Reading mutations in a minibinder against a DUF3599 protein

The starting design is an 83-residue minibinder that lays its third strand alongside a strand of its target, a DUF3599 domain-containing protein from an unclassified Sporosarcina. The structures and binding effects described here may be plausible, but all are computed and none has been measured.

Target: MFPTPHMVTVYKPGEEDFWGNAGDEVILVIKCRVDEKTQVVKNRMGDEVVVGAEIMFRGLPNIDYEDKIEFVNERGSSLKREPELIAPARKLNGKALYTSVYL

Starting design: SAEEAIRRAVRSGETVSRPLGDIGEAELRARTSADGEVLAIILRVRRADPDRPPTAEERAEARRETRELVRLAQRVAAEEFPQ

Co-folded model of the target and the binder:
Amino acid sequence: MFPTPHMVTVYKPGEEDFWGNAGDEVILVIKCRVDEKTQVVKNRMGDEVVVGAEIMFRGLPNIDYEDKIEFVNERGSSLKREPELIAPARKLNGKALYTSVYL
Amino acid sequence: SAEEAIRRAVRSGETVSRPLGDIGEAELRARTSADGEVLAIILRVRRADPDRPPTAEERAEARRETRELVRLAQRVAAEEFPQ
């Protein structure tokens, strides 16, 4: 299994301005492996898009296309974006072994 | 302290609650693998009165406190699980 030396913060939207942002808000801090590189991927719609990072998670993390994912690199620069593609890799029994999320 | 609460949640696996001023609380818990390794720290913010929208000032304060909890959770996870 690959090492997961990084952390990302996942902000799951409730209703937008749901009770003025003070309602139930779910935030996940998840161990992962971040590979910051520019590449072209096919998104869920089949379009080729340019992404700046691939984030690998063990299993199938609680991440959806409506979420915002935040990564702060070693220089203090941050990236906060919605996933362009969520790509699980599954075992023969159907369970996700790991998931790549492209931003 | 908030850092102690987060460490307790990570180490014990229990849900730990922290107040967010007068408007609600943050619940923190760790999600672990079958091997017991921490995979995620989950923060759920709950309002004390879901029928009353908070004021702009209350929202701003809750956001500041929530960002601090996220920052502390990131630090604790890095220290406890550097792999």

Binder Leu39, Ile41, Leu43 and Val45 form backbone hydrogen bonds with target Lys31, Val29, Ile27 and Glu25, respectively. The binder's second helix rests on target Met7, Thr9, Ile27 and Val29. At the edges, binder Glu37 forms a salt bridge with target Arg58, and binder Arg47 and Pro54 lie against target Trp19.

Each mutant is made from, and compared with, the template: the best design so far. Residues belong to the binder unless marked as the target's.

What does Ala40→Val/Arg46→Tyr/Arg59→Ala do? Ala40, in the third strand, sits against target Ile30, loop residue Arg46 grazes target Asp24, and helical Arg59 meets target Gly20.

Result: Predicted binding is about the same, and the template stays. The pose shifts, with Val40 on target Leu28, Tyr46 on target Asp24 and Ala59 out of contact. Gains and losses may cancel.

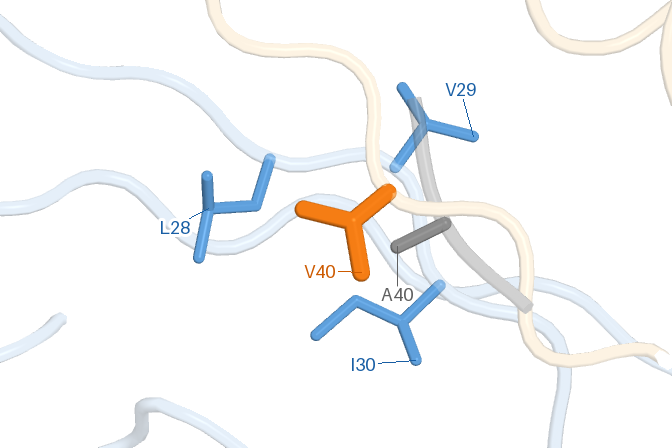
Ala40→Val near target Leu28, Val29 and Ile30, with the old side chain gray, the new one orange and target residues blue. Here and below, any dashes link polar atoms that lie close in one sampled model; the text follows the consensus of the predictions, so the two can differ.

Arg47, in the loop after the third strand, lies against target Trp19. How does Arg47→Pro fare?

Result: Predicted affinity increases greatly, and this mutant becomes the template. Pro47 only brushes target Phe18, so added contact there hardly explains the gain. Proline may stiffen the loop in a shape that suits the target's aromatic residues.

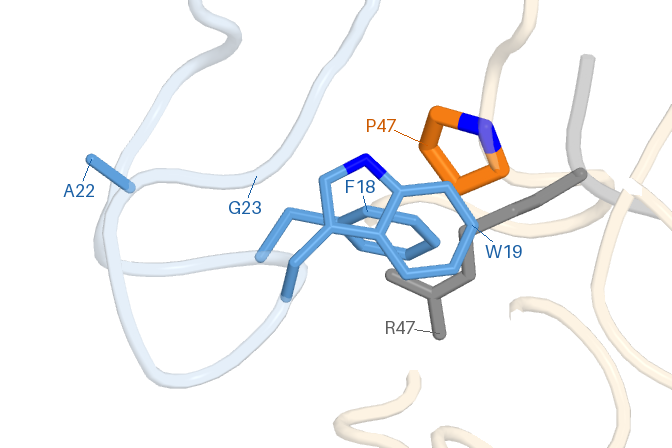
Arg47→Pro near target Phe18 and Trp19.

Gly24 and Ala26 in the second strand, and Gly36 in the loop before the third, make no steady target contact. What follows from Gly24→Ser/Ala26→Lys/Gly36→Pro?

Result: Predicted binding is much weaker, and no pose can be assigned with confidence. Replacing glycines may strain the fold, but the mutations cannot be separated here.

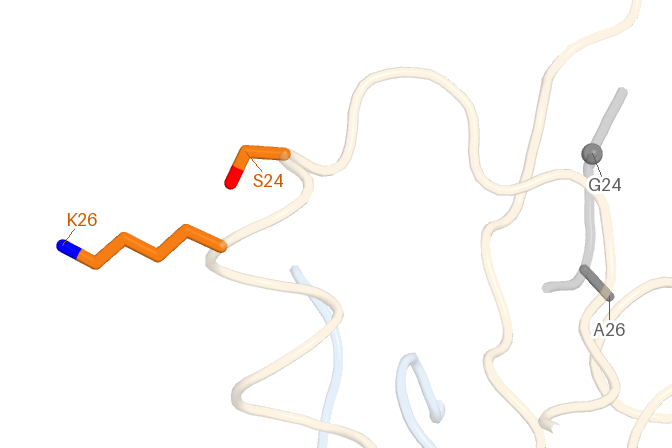
Gly24→Ser and Ala26→Lys, with the mutant laid onto the template's pose.

Val70, on the second helix, rests on target Ile27. What is the effect of Val70→Ile?

Result: Predicted affinity decreases sharply. Ile70 keeps target Ile27 and also reaches target Tyr11. The extra methyl group may crowd this particular pose, though the contacts show no clear cause.

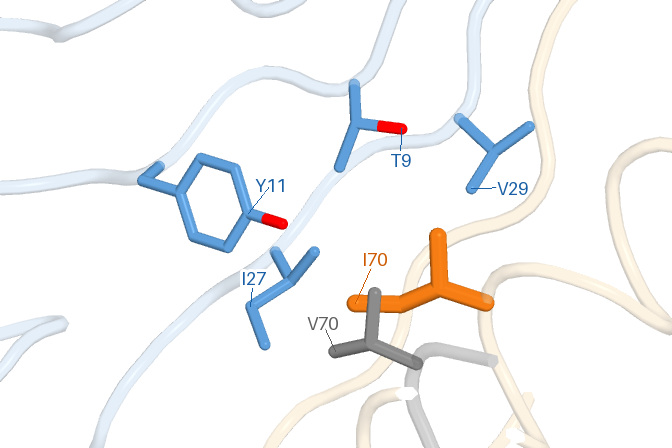
Val70→Ile among target Thr9, Tyr11, Ile27 and Val29.

What about Ala40→Met/Val70→Ile/Ala78→Asp? Ala40 contacts target Ile30, Val70 contacts target Ile27, and Ala78, late in the second helix, skims target Met7.

Result: Predicted binding is stronger, and all three mutations enter the template. Met40 lies across target Val26 and Leu28, Ile70 remains on target Ile27, and Asp78 lightly touches target Met7 and Lys31. The strand pairing slides by two residues: Glu37 replaces Leu39 as backbone partner of target Lys31 and gives up its salt bridge with target Arg58, while Val38 gains target Leu28. The new alignment may cover the hydrophobic strand better and accommodate Ile70, but no single mutation can be credited.

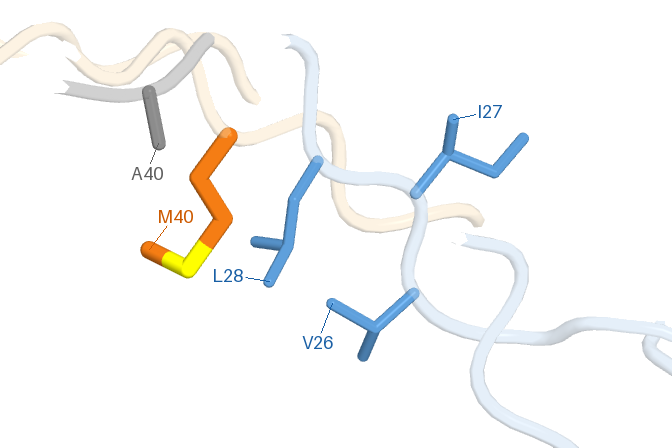
Ala40→Met beside target Val26, Ile27 and Leu28, with the old binder laid onto the new pose.

In this template, Gly36, helical Thr66 and Pro82 in the tail lightly touch target Arg58, Trp19 and Lys31, respectively. How does Gly36→Pro/Thr66→Val/Pro82→Ser compare?

Result: There is a large decrease in predicted affinity. None of the new residues holds a target contact. Glu37 regains its salt bridge with target Arg58, but Val38 leaves target Leu28, which may cost useful hydrophobic burial.

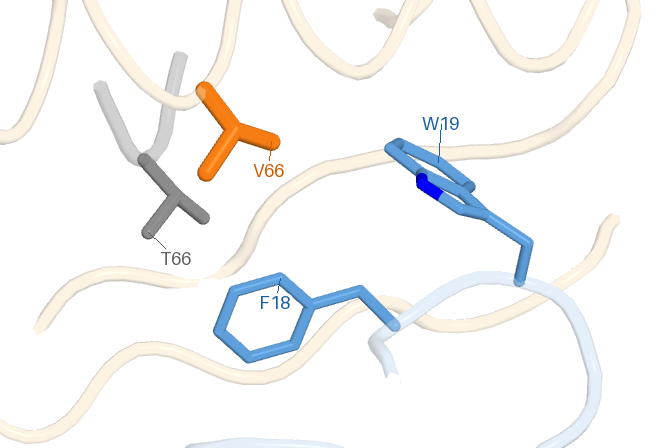
Thr66→Val near target Phe18 and Trp19.

What does Thr66→Val do alone, at that faint contact with target Trp19?

Result: Predicted binding is far weaker. Val66 grazes target Ile27, and the strand slips toward its starting alignment, with Ile41 bonded to target Val29. The two side chains are similar in size, so the hydroxyl may matter, although no hydrogen bond to the target accounts for it.

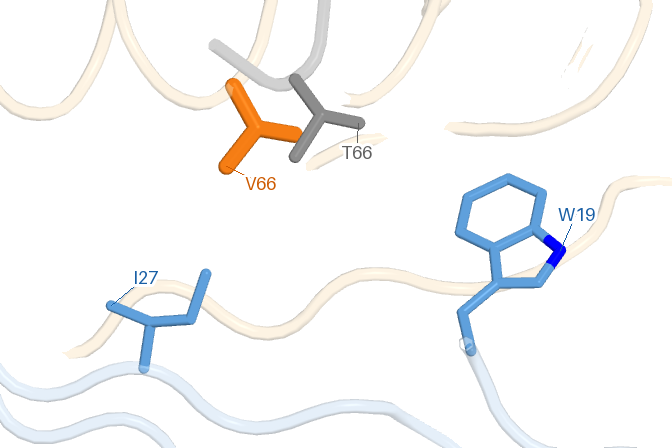
Thr66→Val near target Trp19 and Ile27.

Ala26 has no steady contact with the target. What happens with Ala26→Lys by itself?

Result: Predicted affinity decreases steeply. Lys26 makes no lasting contact either, yet Ala62 loses target Trp19 and the packing of Glu37 against target Lys31 disappears. The long, charged side chain probably acts indirectly.

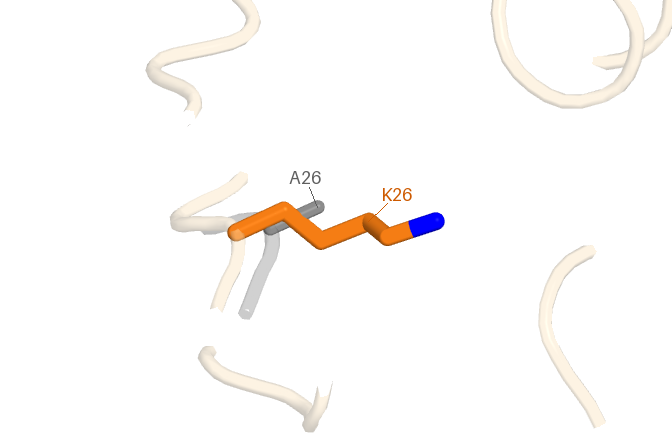
Ala26→Lys, with no target residue close enough to draw.

Glu25 in the second strand and Ala56 in the second helix are clear of the target, while Pro82 brushes target Lys31. What does Glu25→Gln/Ala56→Pro/Pro82→Ser bring?

Result: Predicted affinity is essentially unchanged, so the template is kept. None of the new side chains engages the target. The pose shifts, pairing Leu39 with target Lys31 again and giving Glu37 a salt bridge to that lysine. Alignment alone therefore seems not to decide the outcome.

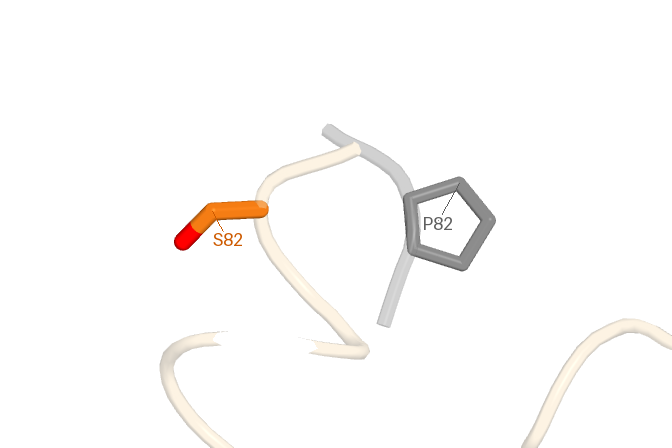
Pro82→Ser, with the old binder laid onto the new pose.

Arg44, on the third strand, just reaches target Phe18. How does Arg44→Met perform?

Result: Much weaker binding is predicted. Met44 only skims target Asp24, Glu25 and Val26. Removing a positive charge near this acidic stretch may cost attraction, even though Arg44 has no steady salt bridge there.

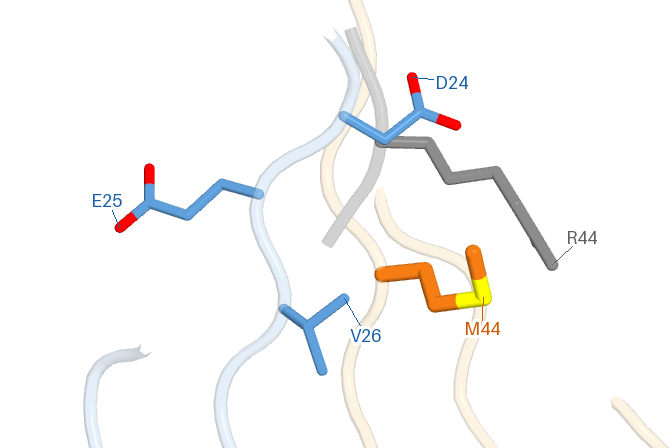
Arg44→Met near target Asp24, Glu25 and Val26, with the old binder laid onto the new pose.

Gly36 lies at the fringe of target Arg58. What comes of Gly36→Pro on its own?

Result: Predicted affinity decreases greatly. Pro36 has no steady contact and the pose moves. Asp78 gains a salt bridge with target Lys31, but Phe81 loses that lysine and Ala62 loses target Trp19. The loop probably needs backbone angles that glycine permits and proline does not.

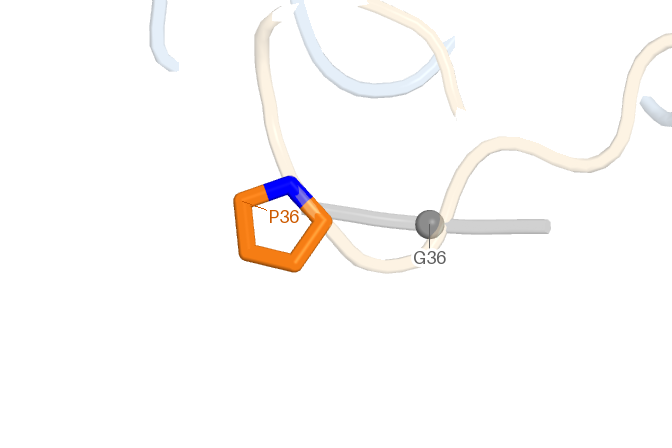
Gly36→Pro, with the old binder laid onto the new pose.

And Glu27→Pro/Gly36→Pro/Thr66→Val? Glu27, in the second strand, has no steady target contact, while Gly36 and Thr66 graze target Arg58 and Trp19.

Result: Predicted binding is weaker. Pro27 stays off the target, Pro36 settles against target Arg58 and Val66 brushes target Ile27. Glu37 loses target Lys31, and Arg59 loses target Trp19. The decline is smaller than with Pro36 or Val66 alone, so these effects do not simply add.

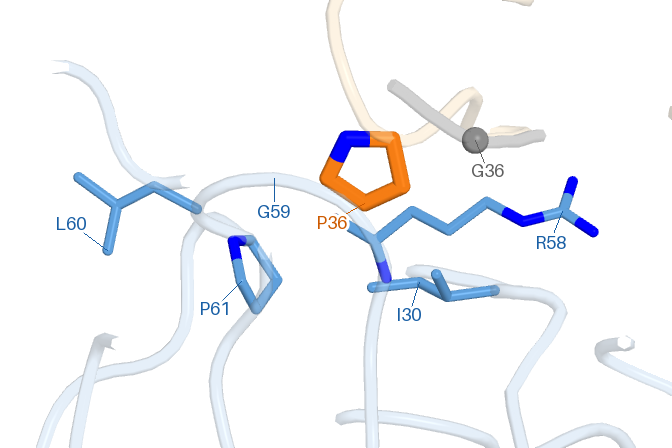
Gly36→Pro near target Ile30, Arg58, Gly59 and Pro61.

Glu4, in the first helix, and Ala26 sit away from the target, and Pro82 skims target Lys31. What is expected from Glu4→Asp/Ala26→Lys/Pro82→Ser?

Result: Predicted affinity decreases by a wide margin. In a shifted pose, Lys26 forms a salt bridge with target Glu25, while Asp4 and Ser82 make no steady contact. Lys26 is the likeliest cause, given its effect alone, and an exposed ion pair may repay little.

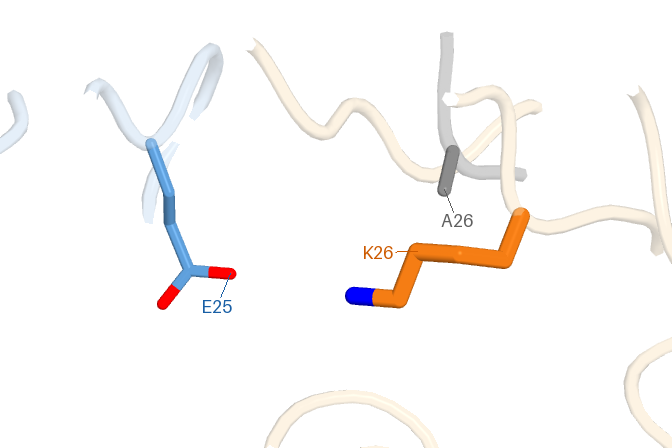
Ala26→Lys with target Glu25, the old binder laid onto the new pose.

On the third strand, Leu39 bonds through its backbone to target Val29, and Ile42 and Arg44 lightly touch target Glu25 and Phe18. What does Leu39→Gln/Ile42→Ala/Arg44→Leu do?

Result: Predicted binding is much weaker. The starting alignment returns, with Gln39 bonded to target Lys31. Ala42 grazes target Ile27 and Leu28, and Leu44 grazes target Glu25 and Val26. Lost hydrophobic bulk and the missing arginine could both contribute.

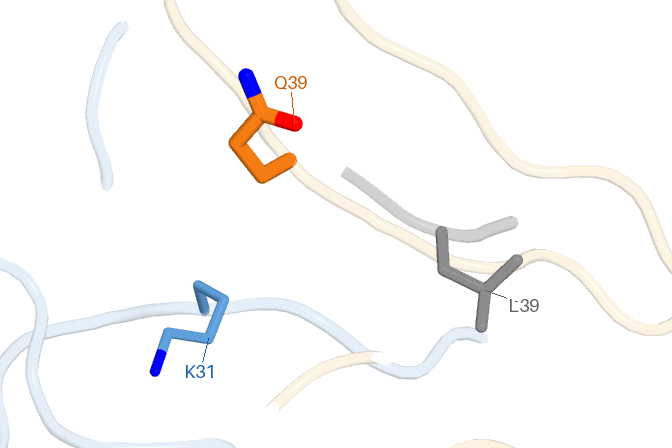
Leu39→Gln with target Lys31, the old binder laid onto the new pose.

Arg29, in the second strand, makes no steady target contact. How does Arg29→Ile fare?

Result: A large decrease in affinity is predicted. Ile29 also stays off the target, but the pairing reverts, placing Leu39 opposite target Lys31 and taking Val38 off target Leu28. No direct contact explains the change.

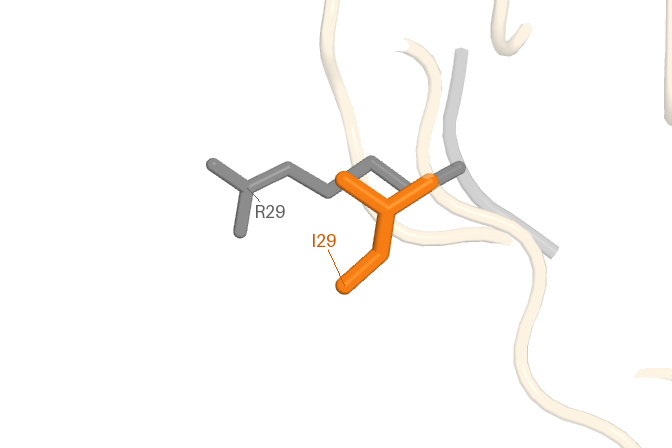
Arg29→Ile, with no target residue close enough to draw.

Arg7, on the first helix, is also outside the interface. What is the effect of Arg7→Leu?

Result: Predicted binding is far weaker. Leu7 does not engage the target, yet the pose shifts and Glu37 trades target Lys31 for target Arg58. Altered charge or internal packing may be responsible.

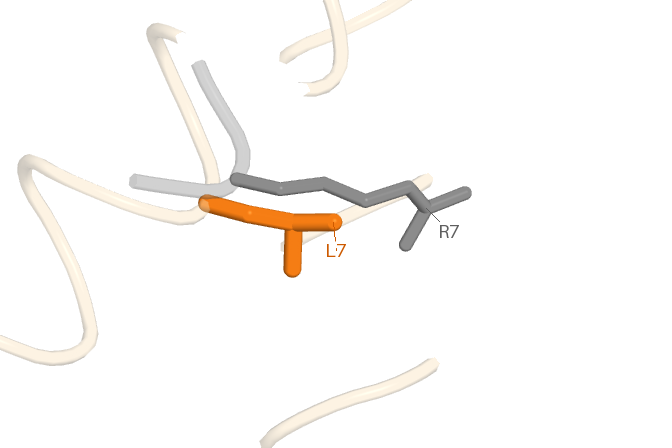
Arg7→Leu, with no target residue close enough to draw.

Gln74, on the second helix, hydrogen-bonds to target Thr9. What follows from Gln74→Tyr?

Result: Predicted affinity decreases. Tyr74 bonds to both the side chain and backbone of target Thr9 and lies against target Met7 and Val29. However, the strand slides back and Val38 loses target Leu28. The bulky ring may gain its contacts at the expense of the wider fit.

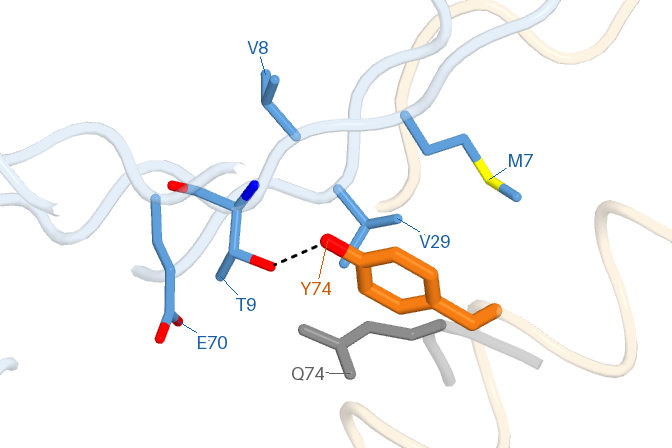
Gln74→Tyr among target Met7, Thr9 and Val29.

Val38, on the third strand, nestles against target Leu28 and Ile30. What does Val38→Asn do?

Result: Predicted binding is much weaker. In a shifted pose, Asn38 touches target Ile30 and Pro61 and hydrogen-bonds to the backbone of target Arg58. The backbone bonds from Glu37 to target Lys31 and from Leu39 to target Val29 are lost. A polar amide probably suits this greasy patch poorly.

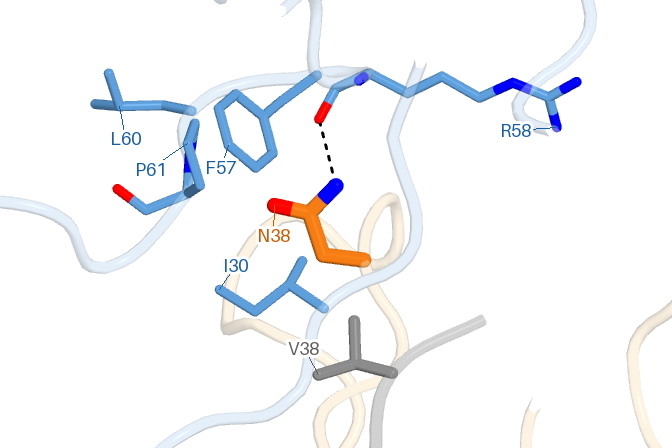
Val38→Asn near target Ile30, Arg58 and Pro61, with the old binder laid onto the new pose.

The best design overall carries Ala40→Met/Arg47→Pro/Val70→Ile/Ala78→Asp. Its interface is modelled with confidence, and its predicted binding is much stronger than that of the starting design.

Final design: SAEEAIRRAVRSGETVSRPLGDIGEAELRARTSADGEVLMIILRVRPADPDRPPTAEERAEARRETRELIRLAQRVADEEFPQ

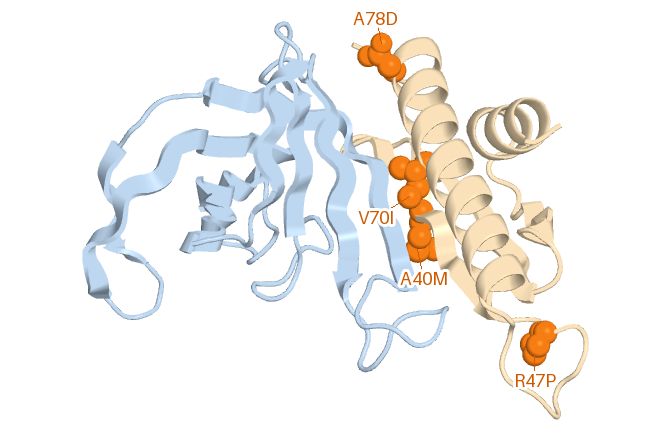
The final complex, with the target pale blue, the binder pale orange and side chains that differ from the start as orange spheres.

For this target, the predictions favor a paired strand in which binder residues 37, 39, 41 and 43 form backbone bonds with target Lys31, Val29, Ile27 and Glu25. Hydrophobic side chains cover that strand: Val38 on target Leu28 and Ile30, Met40 on target Val26 and Leu28, and Leu43 and Ile70 on target Ile27. Ile70 is favored only alongside Met40 and Asp78. Polar Gln74 meets target Thr9, and Phe81 lies on target Lys31. Leu43 and Val45 cover target Phe18, while Leu20, Ile23, Arg59, Ala62 and Arg63 surround target Trp19, with proline favored at position 47.

The predictions argue against asparagine at 38, tyrosine at 74, proline at 36, lysine at 26 and valine at 66, and against hydrophobic replacements for Arg7, Arg29 or Arg44. They favor preserving the whole fit over adding a local salt bridge or hydrogen bond, and treating even residues outside the interface with care.